# A minibinder for a TonB-dependent receptor plug domain-containing protein

The target was a bacterial TonB-dependent receptor plug domain-containing protein, or possibly one domain of it. Its binding site spanned helices, strands and loops.

Target sequence: MSDLRRLAIAGCLVAVACGPAPRTAEPTPSRRVLLEHEIRGAQVATAYQIVARLRPEWLRRRGRASVRDPTAGAVVVYLDGMRQGGVRALDAIVAETVREMEYLSGQEATTRFGTGHGGGVILVRLR

Starting binder, 63 residues: NILIEEIELFREELNASRRRLTRRLRRRYPRAGRRIIKRIDYATNEINYIAIQLKDEIEEEEQ

In silico complex, binder last:
């Protein structure tokens, strides 16, 4: 009885695994910077929309949230060196004010900003 | 929800005002205006952040 149910569950999991899977890879080095001309070309209202259109992979969580820290593994946003919070902070930043944006991997972010940045960092620089 | 829509209109009007003022400051005061424009842009972003938090609280209250 239990062996037949395990085989059926395994078969269903294999079929589900063939469906679309979330992208979990870190951004490639060529996709870690957004320059001013790219940002202007997006013609959107907020920094969140810039990232969503041009670098959607920057918005994905990289790691598991924990019970003690629901933001663990989430990207942290910095504006001209000032910590702003999670990715929703990008929606507060007017796109027309942005000169440049950069993504730091969790490893790079931890080296530069310390613990609590394992999910990566988005740096925003104003004009 | 009409309050959510009013908050979004406020953000749009705020950015339109920011754009007009910073354009005039940049034209009239090309050096001193640049420092003031930076401060205006930071203040605008802070007001937008508060507006986003307010929308979240309204949505929580209406669930």
């Amino acid at each position: 009885m239990s062996d037949l149910r395990r085989l059926a569950i395994a078969g269903c999991l294999v079929a589900v695994a063939c469906g679309p899977a979330p992208r979990t890879a870190e951004p490639t080095p060529s996709r870690r910077v957004l320059l001013e001309h790219e940002i202007r070309g997006a013609q959107v209202a907020t920094a969140y929309q810039i990232v969503a259109r041009l670098r959607p992979e920057w918005l994905r969580r990289r790691g598991r949230a924990s019970v003690r820290d629901p933001t663990a593994g989430a990207v942290v946003v910095y504006l001209d060196g000032m910590r702003q919070g999670g990715v929703r902070a990008l929606d507060a930043i007017v796109a027309e004010t942005v000169r440049e944006m950069e993504y730091l991997s969790g490893q790079e972010a931890t080296t530069r900003f310390g613990t609590g940045h394992g999910g990566g960092v988005i740096l925003v620089r104003l004009r | 929800n009409i309050l959510i829509e009013e908050i979004e209109l406020f953000r749009e009007e705020l950015n339109a005002s920011r754009r007009r003022l910073t354009r005039r400051l940049r034209r009239r005061y090309p050096r001193a205006g640049r420092r003031i424009i930076k401060r205006i842009d930071y203040a605008t972003n802070e007001i937008n952040y508060i507006a986003i938090q307010l929308k979240d609280e309204i949505e929580e209250e209406e669930q």

The site combined the target's nonpolar L79, M82, A89, A92, I93, V94 and L126 with charged residues such as D80, R88, D91 and E96. The binder met it with two helices. All structures and binding effects described here were computed, and none was measured. Each candidate was made from and compared with the baseline, meaning the best design up to that point.

## Helix 2 near target A92, V94 and L126

Regarding the target, the N48D variant was predicted to be a far worse binder than the baseline. Binder N48 had rested against target A92 and hydrogen-bonded to its backbone, whereas the variant could not be placed reliably. Aspartate lacks the amide's hydrogen-bond donor, and its negative charge may have been unwelcome near target D91.

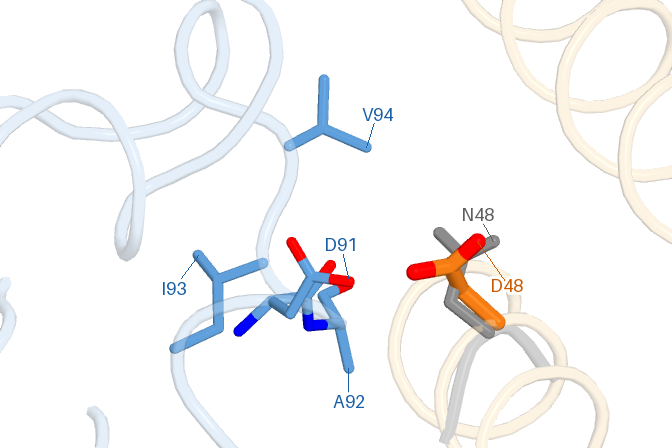
N48D laid onto the baseline pose near target D91, A92, I93 and V94, with the old side chain gray, the new one orange and target residues blue. Dashes in these pictures mark polar contacts in a single prediction; the description keeps to bonds found in a majority of the models.

The T44E variant was scored against the baseline, and its predicted binding was judged worse. Binder T44 had only grazed target V94, and with glutamate the binding mode became uncertain. With so little contact to lose, the likelier problem was a longer, charged side chain beside a nonpolar residue.

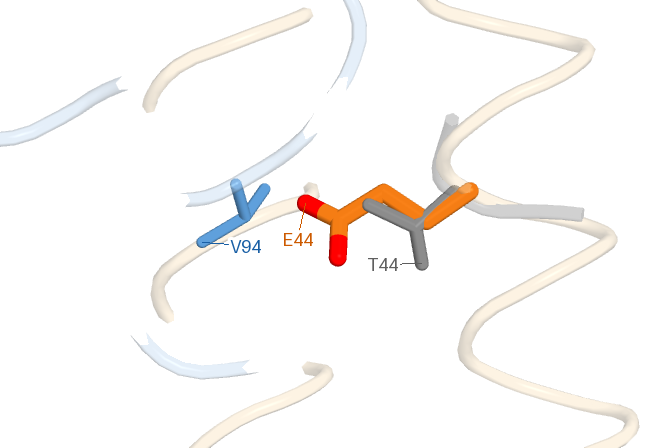
T44E beside target V94.

The Y42L variant's modelled binding roughly paralleled the baseline's. Binder Y42 had covered target L79, D80, M82 and L126 and hydrogen-bonded to D80, while leucine reached only L126. The contacts did not explain why this smaller footprint made so little difference. Tyrosine stayed.

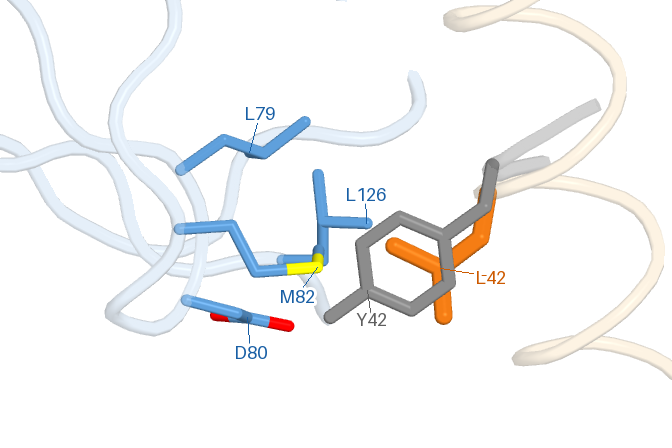
Y42L with target L79, D80, M82 and L126.

## Both helices along target A92 to E96

In terms of predicted binding, R19I made the binder far inferior to the baseline. Binder R19, on helix 1, had formed a salt bridge with target E96. Isoleucine cannot pair with a carboxylate, which may be why no dependable complex emerged.

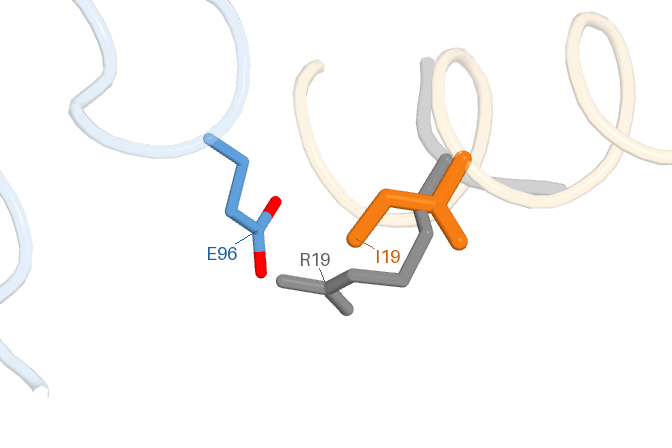
R19I opposite target E96.

Against the target, the N45E variant was computed to perform far worse than the baseline. Binder N45, on helix 2, had lain against target I93 and hydrogen-bonded to the backbone of V94. The variant had no well-defined placement, plausibly because burying a charge among nonpolar side chains is costly.

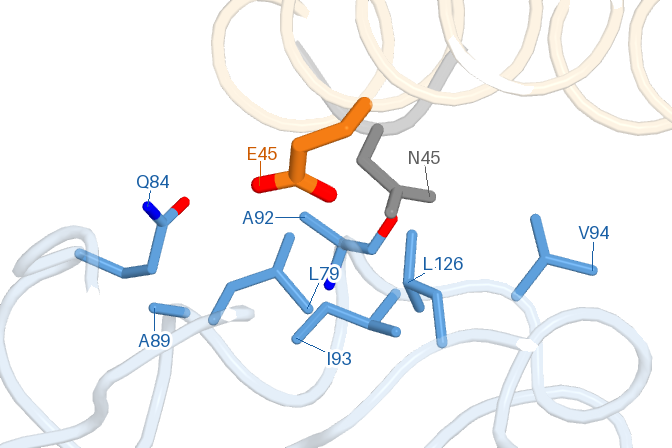
N45E laid onto the baseline pose near target L79, A92, I93, V94 and L126.

R19L was scored next, and the verdict was a predicted loss. The salt bridge from binder R19 to target E96 was again removed, and the arrangement of the complex was left in doubt. The setback was milder than with isoleucine, but both results suggested that an aliphatic side chain could not replace the charge.

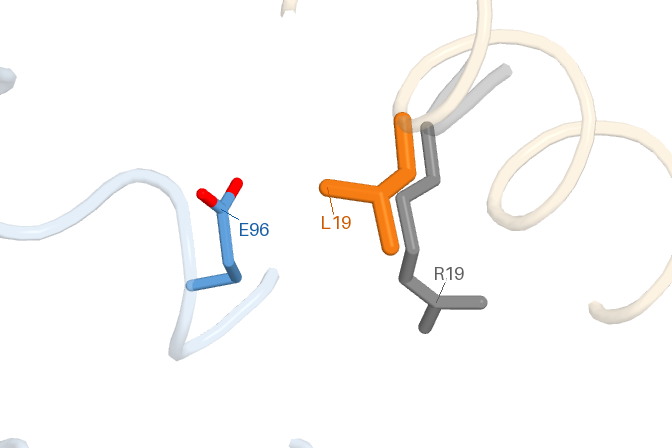
R19L opposite target E96.

The N45W variant was predicted to be about as good a binder as the baseline. Tryptophan gave up the hydrogen bond to target V94 and spread over L79, Q84, A92 and I93. Meanwhile, binder N48 lost its hydrogen bond to target A92, and binder Y49 lost its packing there. The bulky ring may have disturbed its neighbors enough to cancel its own contribution, and it was not kept.

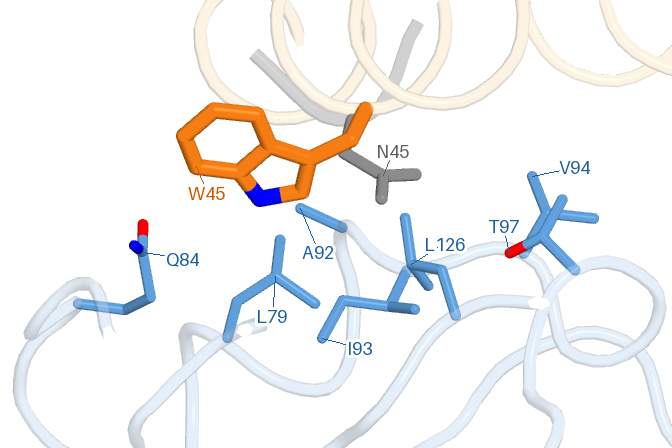
N45W among target L79, Q84, A92, I93 and V94.

When N48Y was scored against the baseline, its modelled binding was judged about equivalent. Tyrosine still lay against target A92 and traded the backbone hydrogen bond for contact with V94, which binder N15 no longer covered. The hydrogen bond therefore seemed replaceable, pointing to charge as the likelier trouble with N48D. Asparagine stayed.

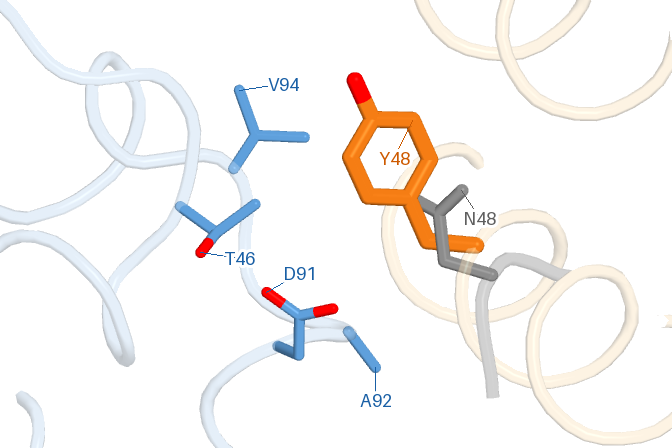
N48Y with target T46, D91, A92 and V94.

The N45I variant's predicted binding far outperformed the baseline's. Isoleucine lost the hydrogen bond to target V94 but kept contact with I93 and added L79, A92 and L126, while binder K38 also settled against target L126. A compact, branched hydrocarbon apparently suited this nonpolar patch, without glutamate's charge or tryptophan's bulk. This candidate became the baseline.

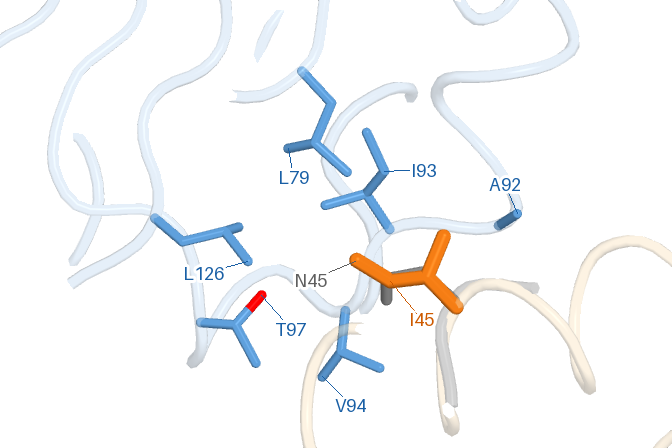
N45I among target L79, A92, I93, V94 and L126.

For binding the target, I52V was expected to make the binder far inferior to the new baseline. Binder I52, on helix 2, had pressed against target D91 and A92, but the valine variant could not be positioned with confidence. Valine is only one carbon smaller, so this contact may have depended on isoleucine's full reach.

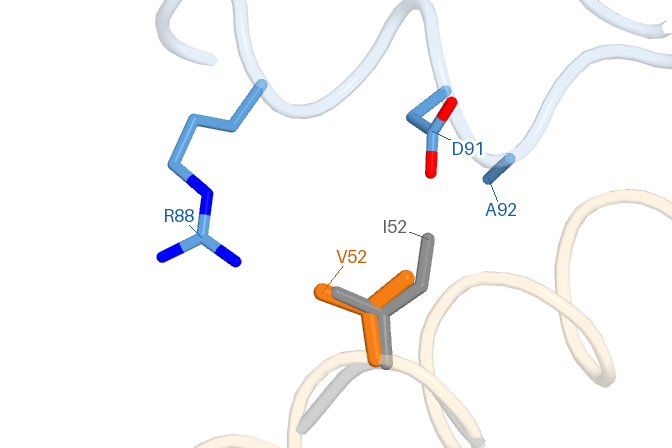
I52V laid onto the baseline pose near target R88, D91 and A92.

Against the target, the R19F variant was predicted to perform far worse than the baseline. Phenylalanine leaned on target E96 but could not reproduce the salt bridge. Binder R11 also lost its salt bridge to target D91, and binder R18 its packing against target T97. As with isoleucine and leucine, nonpolar surface seemed a poor exchange for arginine's charge.

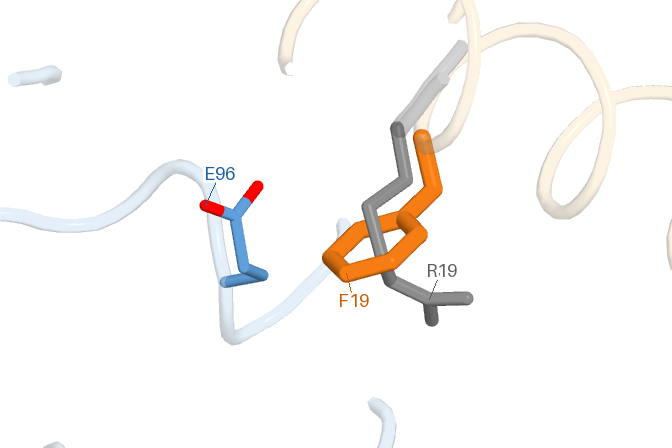
R19F opposite target E96.

## The binder's N-terminal loop and the far end of helix 2

Scoring L3E returned a verdict of a predicted gain. Neither leucine nor glutamate made lasting contact with the target from this binder loop, so the contacts did not explain the result. Glutamate generally suits exposed positions better than leucine, though any such role here was conjecture. L3E joined N45I in the baseline.

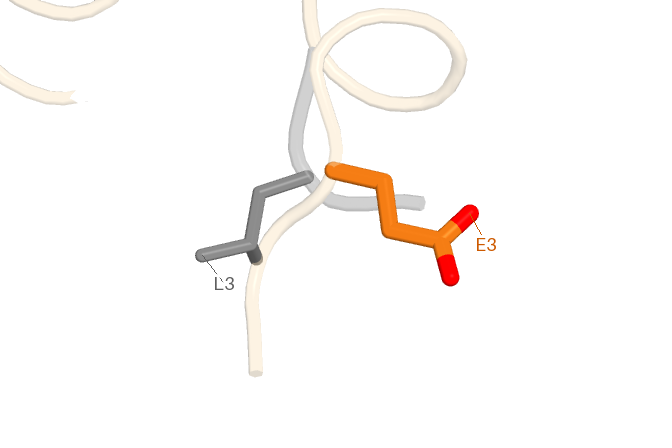
L3E, with no target residue close enough to be drawn.

Regarding the target, the D56K variant was a far worse binder than the updated baseline in the predictions. Binder D56 had formed a salt bridge with target R88, whereas lysine found no stable partner. The binder shifted, and its R11 lost the salt bridge to target D91. Turning an attraction into a repulsion probably unseated this end of helix 2.

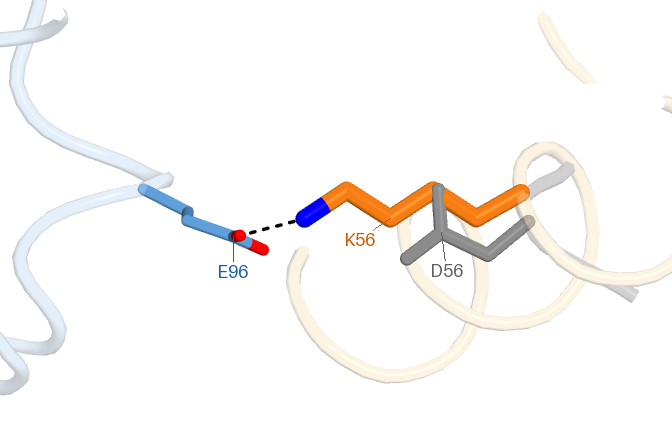
D56K with target E96, the old binder laid onto the new pose.

The I52T variant was compared with the baseline, and its computed binding was judged far worse. Where isoleucine had sat against target D91 and A92, threonine merely brushed R88. The binder moved, and its R18 came away from target T97. Threonine and valine both branch like isoleucine but are shorter, which strengthened the case for nonpolar reach at this position.

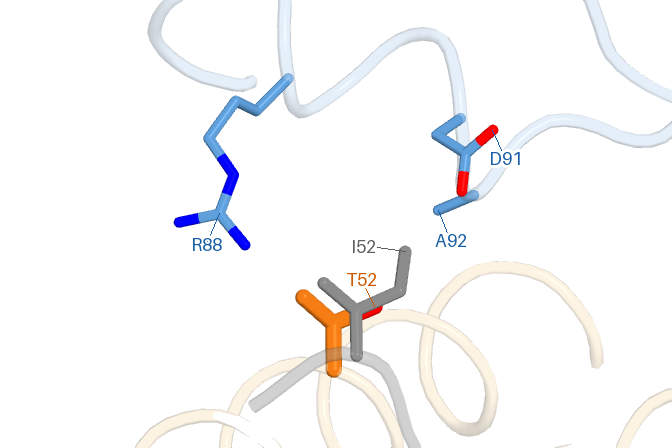
I52T near target R88, D91 and A92.

## Contacts around target D91, E96 and T97

The R18I variant's modelled binding fell far short of the baseline's. Binder R18, on helix 1, had formed a salt bridge with target E96 and rested on T97, while isoleucine held no persistent contact. New salt bridges linked binder R23 to target E96 and binder K38 to target D80, but apparently did not compensate. Binder R11 also lost its salt bridge to target D91, and binder N48 its hydrogen bond to target A92.

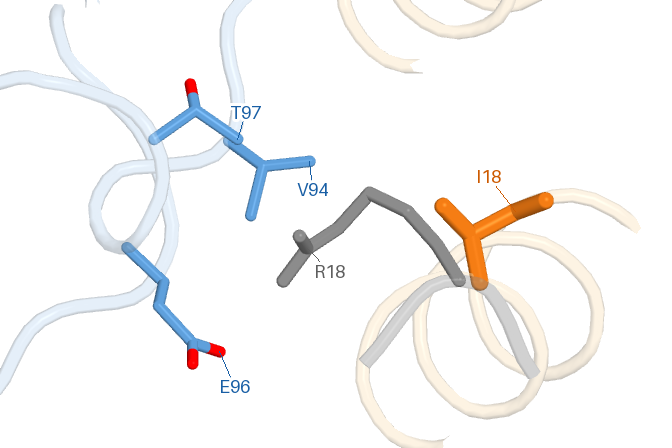
R18I with target V94, E96 and T97.

In terms of predicted binding, R11Y left the binder far inferior to the baseline. Binder R11, on helix 1, had held target D91 through both a salt bridge and a backbone hydrogen bond. No trustworthy placement emerged with tyrosine, which can donate a hydrogen bond but lacks the positive charge that probably mattered here.

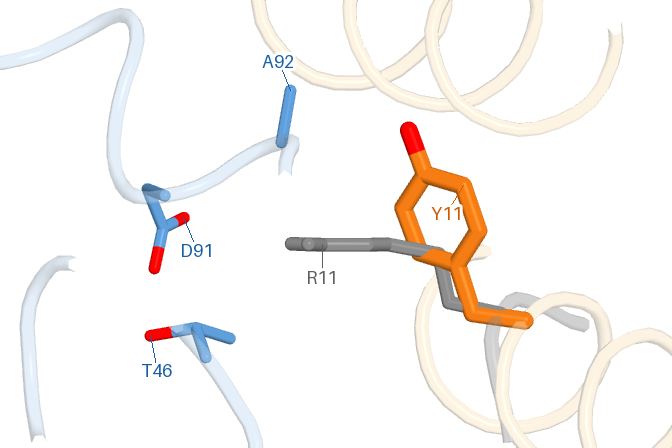
R11Y laid onto the baseline pose near target T46, D91 and A92.

Against the target, the D41L variant was expected to perform far worse than the baseline. Binder D41, on helix 2, had lain against target T97, and the variant's binding mode was unresolved. That contact alone did not explain so large a loss, although the position may favor a small polar side chain.

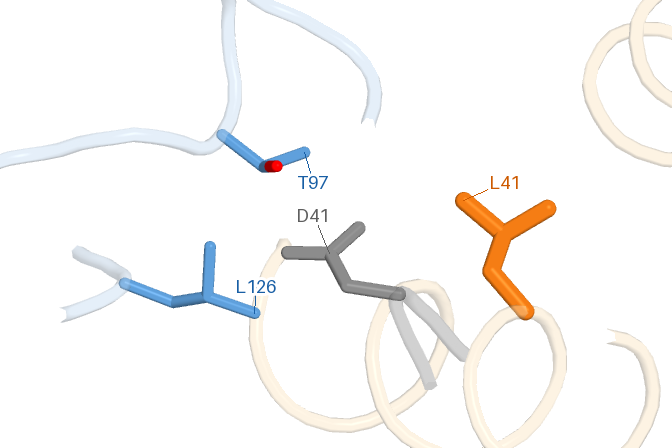
D41L near target T97 and L126.

## The whole interface

The best design overall carried L3E/N45I. It was predicted to bind far better than the starting design, and its interface was modelled with confidence.

Final sequence: NIEIEEIELFREELNASRRRLTRRLRRRYPRAGRRIIKRIDYATIEINYIAIQLKDEIEEEEQ

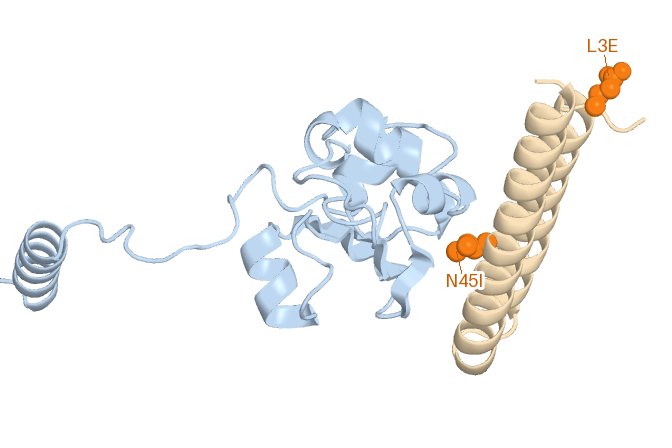
The final complex, with the target pale blue, the binder pale orange and the L3E/N45I side chains as orange spheres.

The predictions favored a compact hydrophobic side chain at binder position 45, where isoleucine met target L79, A92, I93 and L126. They also favored keeping isoleucine at binder position 52, against target D91 and A92. Around this center they favored complementary charges: binder R11 facing target D91, binder R18 and R19 facing target E96, and binder D56 facing target R88. Aspartate at binder position 41 and glutamate at position 3 were preferred for less clear reasons.

Binder positions 42 and 48 tolerated leucine and tyrosine respectively, although both were tried only before N45I. The binder changes that the predictions disfavored were negative charge at 44, 45 or 48, a shorter side chain at 52, leucine at 41, charge reversal at 56, and aliphatic or aromatic replacements for the arginines at 11, 18 and 19.